Scientist: The surface this nanobody covers on its target, a NIPSNAP family protein from Chryseobacterium, spans helices, a loop and neighbouring strand residues.

The target is: MYEIPKENKQVFLDRFRDHALRIMKKYGFTIVSIWESEFKDKTEFVYLLEWKDEATMKTAWEGFMADQEWKEIKARTARQYGNFVNEIEDRTLKLTGFSPEKKLLK

The starting nanobody is: QVQLQESGGGLVQAGGSLRLSCAASGRTSRIKSVGWFRQAPGKEREFVATVVWFVDLIVYADFVKGRFTLSRDNAKNMVYLQMNSLKPEDTAVYYCGAARDPVLDEDEVLYDYWGQGTQVTVSS

Numbering runs sequentially along each chain, without an antibody scheme. How do they meet?

Colleague: The binder's CDR2 lies against target W61 and M65, CDR1 reaches E87 and I88, and CDR3 covers the stretch from K71 to N86. Every structure and every effect on binding here comes from computation, with nothing measured experimentally.

Scientist: The first step is D112L, in the binder's CDR3. What happens?

Colleague: It scores below the start. Aspartate hydrogen-bonds to target N83, which a leucine side chain cannot do. That may be the cost, but the variant has no reliably modelled position.

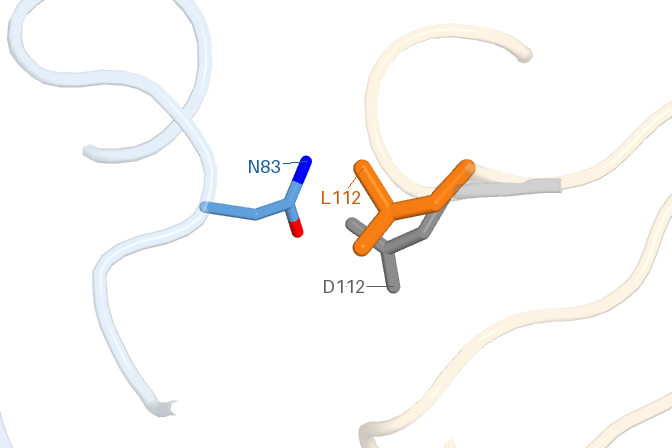
D112L beside target N83, with the old side chain gray, the new one orange and target residues blue. Throughout, dashed lines are the polar contacts of just the one model drawn; the text follows the consensus of the predictions, so the two can differ.

Scientist: What about S29G in CDR1 with D101E in CDR3?

Colleague: They score about level with the start, which remains the working design. Serine only grazes target E87, and glycine makes no lasting contact. The longer acid at 101 trades a salt bridge to target K74 for packing against V85 and I88, so gains and losses may cancel.

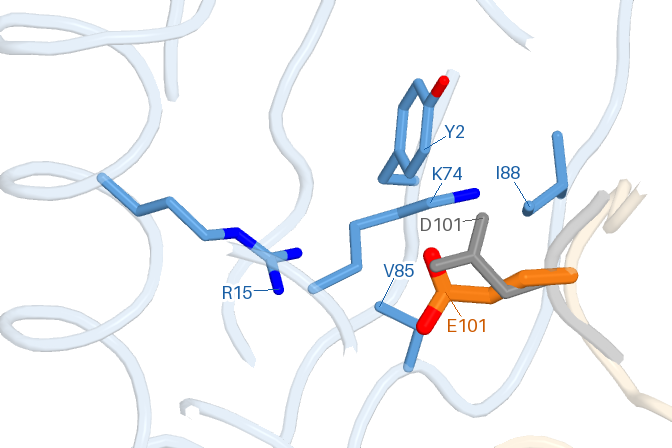
D101E with target K74, V85 and I88.

Scientist: And R100V with V109S, both in CDR3?

Colleague: That pair comes out behind in the prediction. Binder R100 hydrogen-bonds to target N83, V85 and N86, while V109 rests on target A78 and R79. The variant cannot be placed with confidence, and neither substitution can be blamed separately.

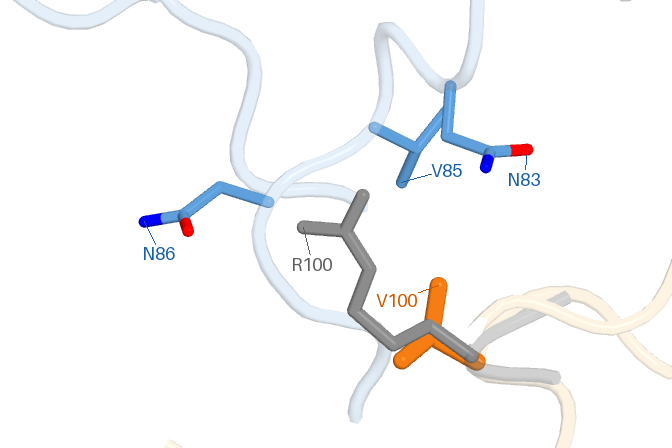
R100V with target N83, V85 and N86.

Scientist: How does L110Y fare in the same loop?

Colleague: It is inferior by the score. Leucine sits against helical target residues K74 and A75. Tyrosine may be too bulky there, though its modelled placement is too uncertain to tell.

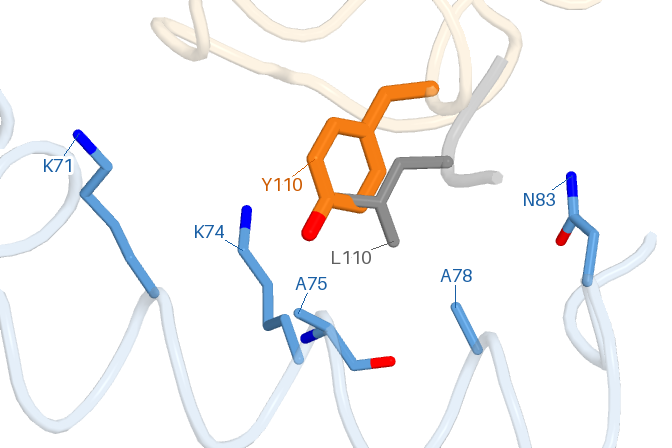
L110Y near target K74, A75 and A78.

Scientist: What does D101P do?

Colleague: It scores below the start. Proline removes the charge that pairs with target K74 and restricts the backbone. Either could matter, and no dependable structure separates them.

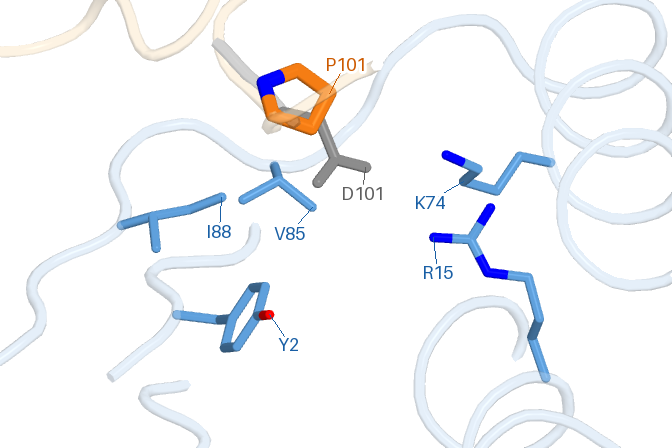
D101P near target K74, V85 and I88.

Scientist: And V55P, in CDR2?

Colleague: It comes out far ahead and enters the working design. Valine touches only target K58, whereas proline lies against K58, W61, E62 and M65. Binder F54 also gains target M57, and binder R27 forms a salt bridge to E87. The ring plausibly shapes the loop to fit this helix.

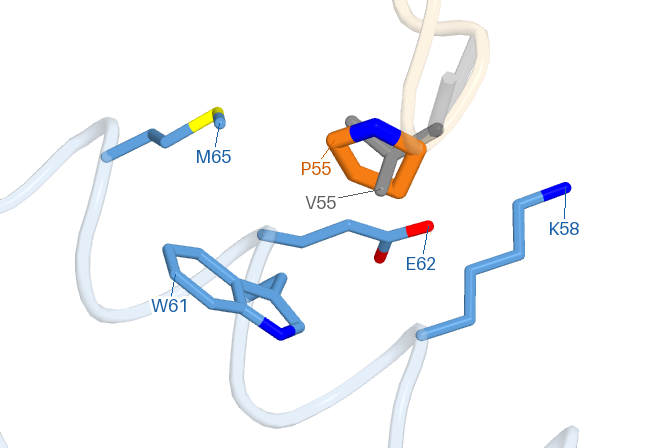
V55P against target K58, W61, E62 and M65.

Scientist: What does L110Y do on that background?

Colleague: It scores far below the working design. Tyrosine keeps leucine's contacts, reaches target A78 and adds hydrogen bonds to A75 and N83. However, binder R100 and D101 lose contacts with target V85, and P102 loses M65. Accommodating the ring seems to disturb the rest of CDR3.

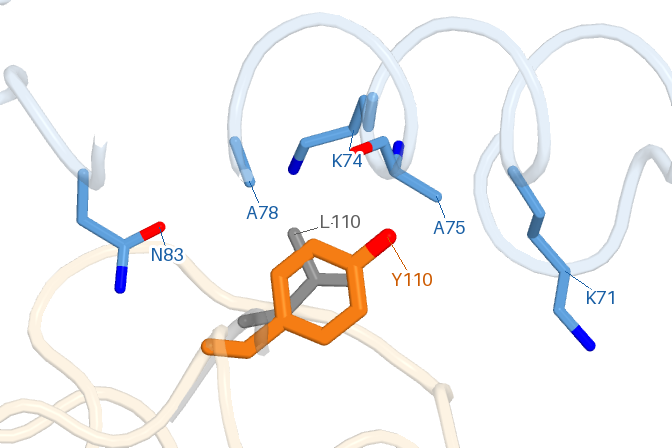
L110Y with target K74, A75, A78 and N83.

Scientist: How about K32F, in CDR1?

Colleague: It comes out behind. Both side chains lie against target I88, but only lysine hydrogen-bonds to its backbone. This strand apparently suits a polar partner better than extra hydrophobic surface.

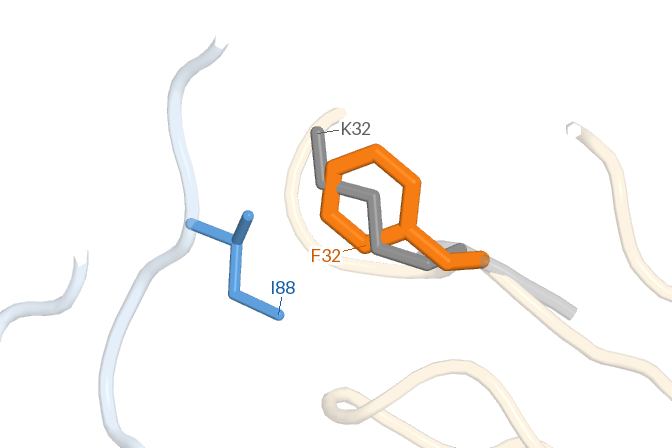
K32F beside target I88.

Scientist: What follows from P102R, in CDR3?

Colleague: It is superior by the score and is carried forward. Proline touches target M65 and I88, with a backbone hydrogen bond to K74. Arginine gives up that bond but keeps the packing, adds W61, hydrogen-bonds to Y2 and forms a salt bridge with D90. Its long stem and charged tip seem to suit this mixed patch. Meanwhile, binder D105 replaces D101 as the salt-bridge partner of target K74.

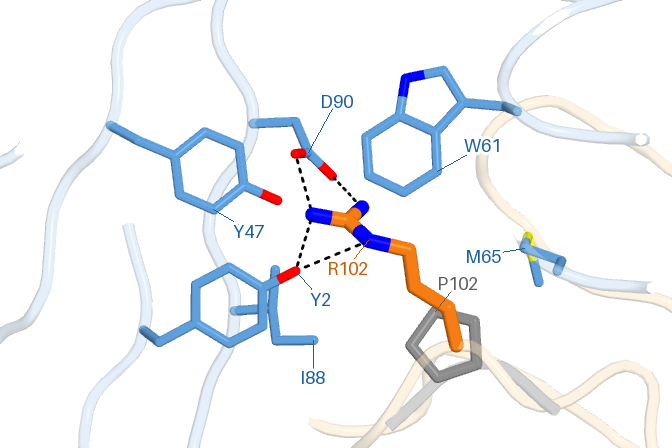
P102R among target Y2, W61, M65, I88 and D90.

Scientist: And E106D, further along the loop?

Colleague: The score is essentially unchanged, so the working design stays. Neither acid holds a steady contact with the target.

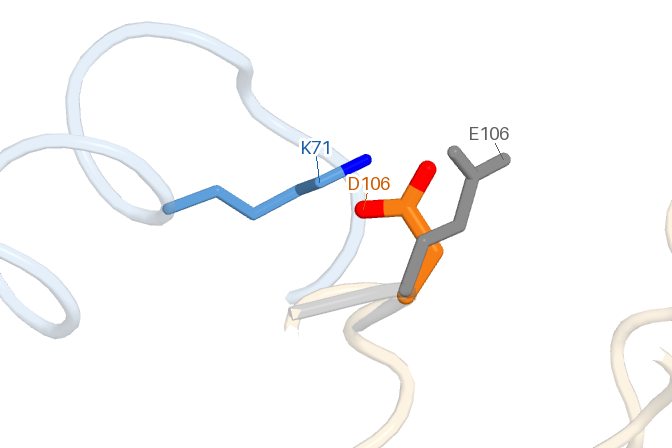
E106D near target K71.

Scientist: What if L104G accompanies E106D?

Colleague: Together they come out ahead, and both are kept. Glycine gives up most of leucine's contact with target M65, but D106 now lies against target K71 and forms a salt bridge with K74. Binder L110 also gains a backbone hydrogen bond to target N83. Since E106D alone changes little, glycine may let the loop bring aspartate into place, though L104G is never tried alone.

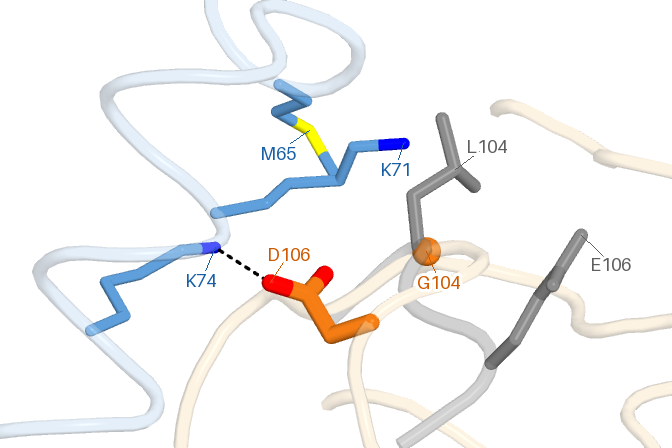
L104G and E106D with target M65, K71 and K74.

Scientist: How does R102Y compare?

Colleague: It is inferior by the score. Tyrosine touches target M65 and I88 and hydrogen-bonds to D90, but lacks arginine's salt bridge and its contacts with Y2 and W61. A neutral hydroxyl appears to be an incomplete replacement for the charged tip.

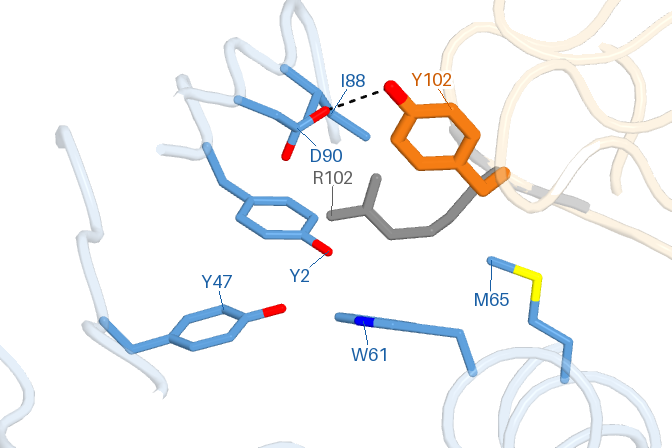
R102Y among target Y2, W61, M65, I88 and D90.

Scientist: And R100V by itself?

Colleague: It falls far behind in the prediction. Arginine hydrogen-bonds to target N86 and to the backbone of N83 and V85, while short, nonpolar valine finds no stable contact. Binder R102 also loses its bond to target Y2. That suggests R100 anchors the loop.

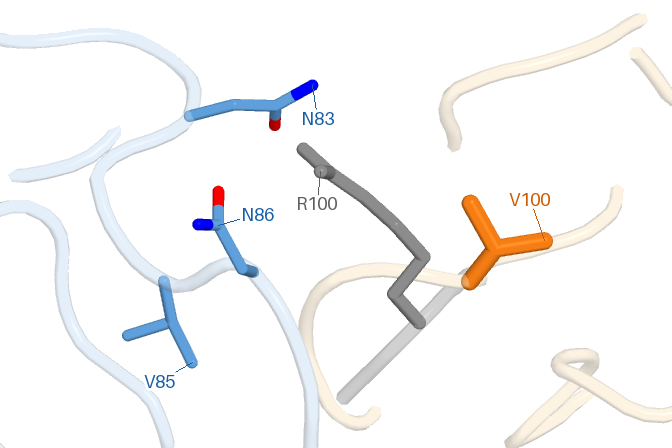
R100V beside target N83, V85 and N86.

Scientist: What about R102K?

Colleague: It scores below the working design. Lysine retains the salt bridge to target D90 and the packing on W61 and M65, but misses the hydrogen bond to Y2. Binder F54 loses W61 too. Charge alone seems insufficient, perhaps because arginine's broader tip can engage both polar partners.

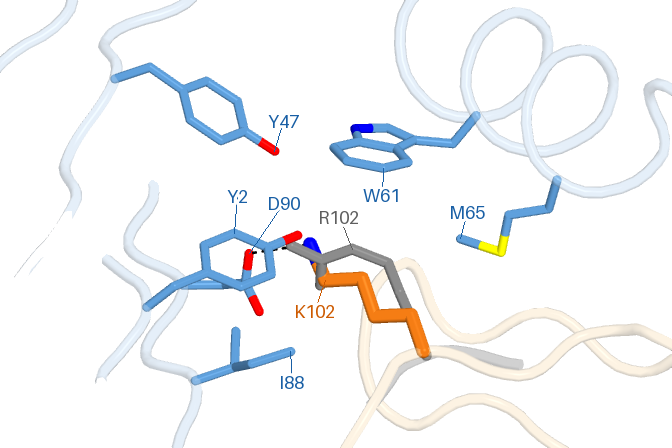
R102K with target Y2, W61, M65 and D90.

Scientist: The next step combines D101F and G104Q. How does it score?

Colleague: Far below the working design. Phenylalanine touches target N83 and I88 where aspartate touches V85 and I88. Glutamine adds packing on M65 and a bond to the E62 backbone. Yet binder R100 loses target N86, and L110 loses its bond to N83. Those losses may dominate, but the two substitutions' effects cannot be separated.

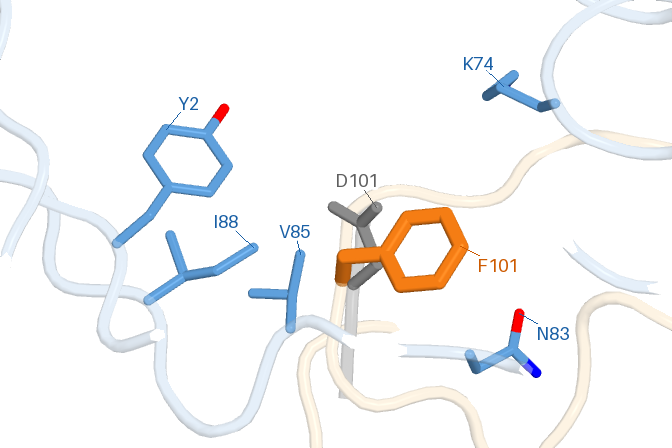
D101F near target N83, V85 and I88.

Scientist: And V52F with P55I, in CDR2?

Colleague: They are far inferior by the score. Position 52 still meets target M65, and isoleucine adds K58 to proline's W61 contact, so the local contacts hardly explain it. Further away, binder R102 loses target M65 and L110 loses N83. Added bulk or lost rigidity might shift the binder.

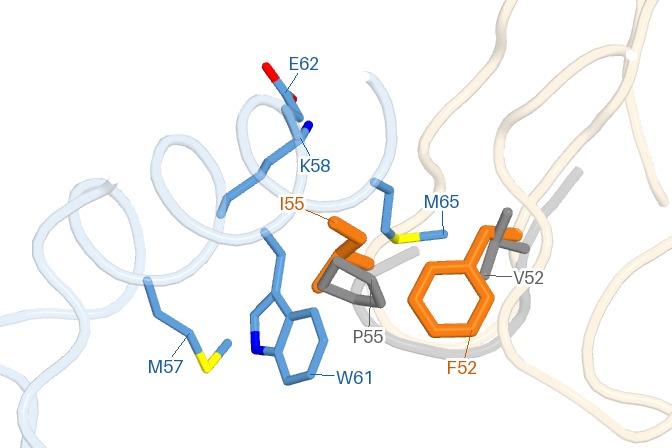
V52F and P55I with target K58, W61 and M65.

Scientist: What does L110W give?

Colleague: It comes out far behind. Tryptophan keeps leucine's contacts and adds target A78, but binder R100 loses packing on target N86, and D101 on V85. As with tyrosine, a large ring here seems to unsettle contacts elsewhere in CDR3.

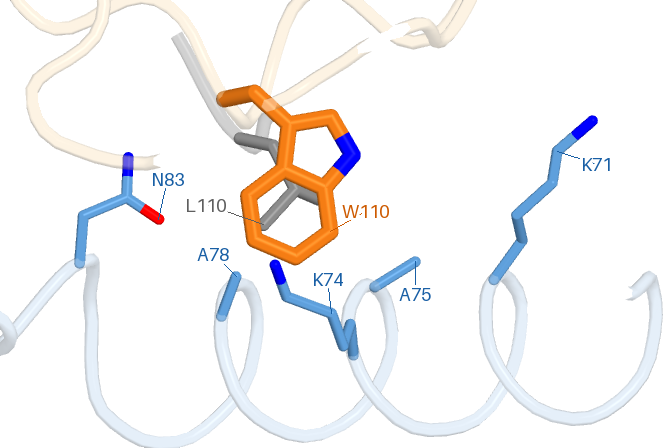
L110W against target K74, A75, A78 and N83.

Scientist: How about D112N?

Colleague: It scores about the same and is not adopted. Asparagine only brushes target N83, losing aspartate's hydrogen bond, and binder R100 and L110 also lose bonds. The contacts do not explain why the score holds.

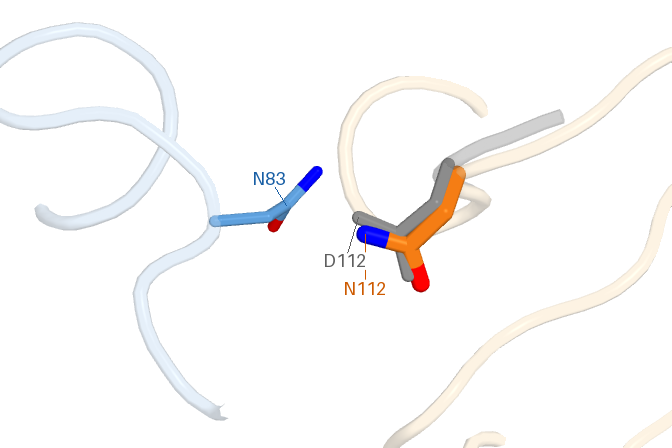
D112N beside target N83.

Scientist: And L57R in CDR2, together with R102Y?

Colleague: They score far below the working design. Leucine lies against target E62 and M65, while arginine merely skims E62 and A66. Tyrosine again forfeits the D90 salt bridge and the Y2 bond. R102Y alone costs less, suggesting that losing leucine's packing adds to the penalty.

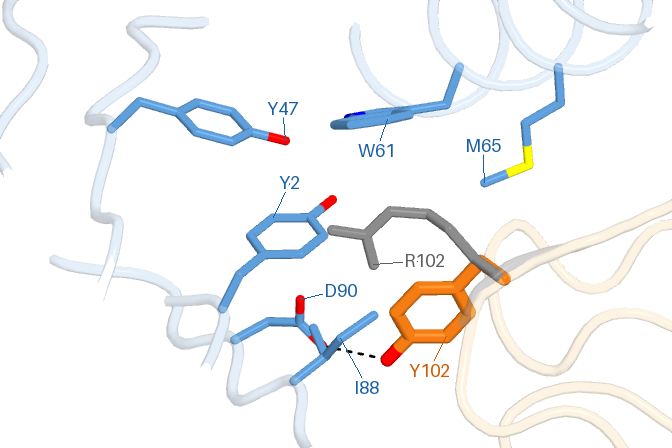
R102Y with target Y2, M65, I88 and D90.

Scientist: Which design is best overall?

Colleague: The one carrying V55P, P102R, L104G and E106D. It scores far above the start, with a confidently predicted interface.

Its sequence is: QVQLQESGGGLVQAGGSLRLSCAASGRTSRIKSVGWFRQAPGKEREFVATVVWFPDLIVYADFVKGRFTLSRDNAKNMVYLQMNSLKPEDTAVYYCGAARDRVGDDDEVLYDYWGQGTQVTVSS

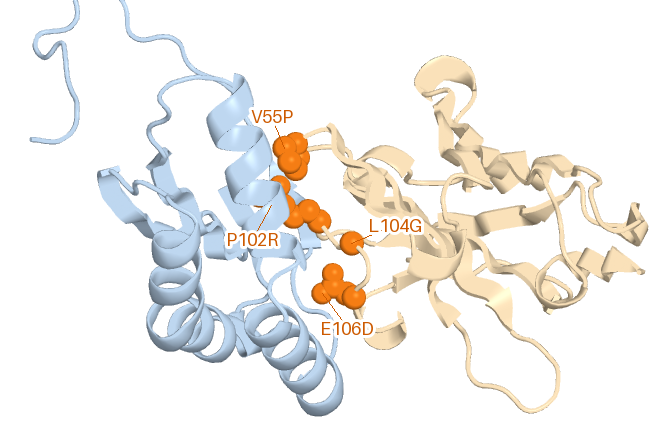
The whole final complex, with the target pale blue, the binder pale orange and side chains that differ from the start as orange spheres.

Scientist: So what does this target want from a binder?

Colleague: The predictions favor arginine at binder position 100, bonding to target N83, V85 and N86, and at 102, linking Y2 and D90. Against the helix bearing W61 and M65, they favor proline at 55 among hydrophobic neighbours such as L57. Lysine at 32 suits the backbone of target I88. Glycine at 104 paired with aspartate at 106 suits an acidic CDR3 stretch facing target K71, K74 and R79.

They favor keeping leucine at 110 and a polar residue at 112, and avoiding aromatic rings at 32, 102 and 110, valine at 100 and proline at 101. A larger side chain can gain contacts of its own and still score lower, so judge each substitution by what the whole interface keeps.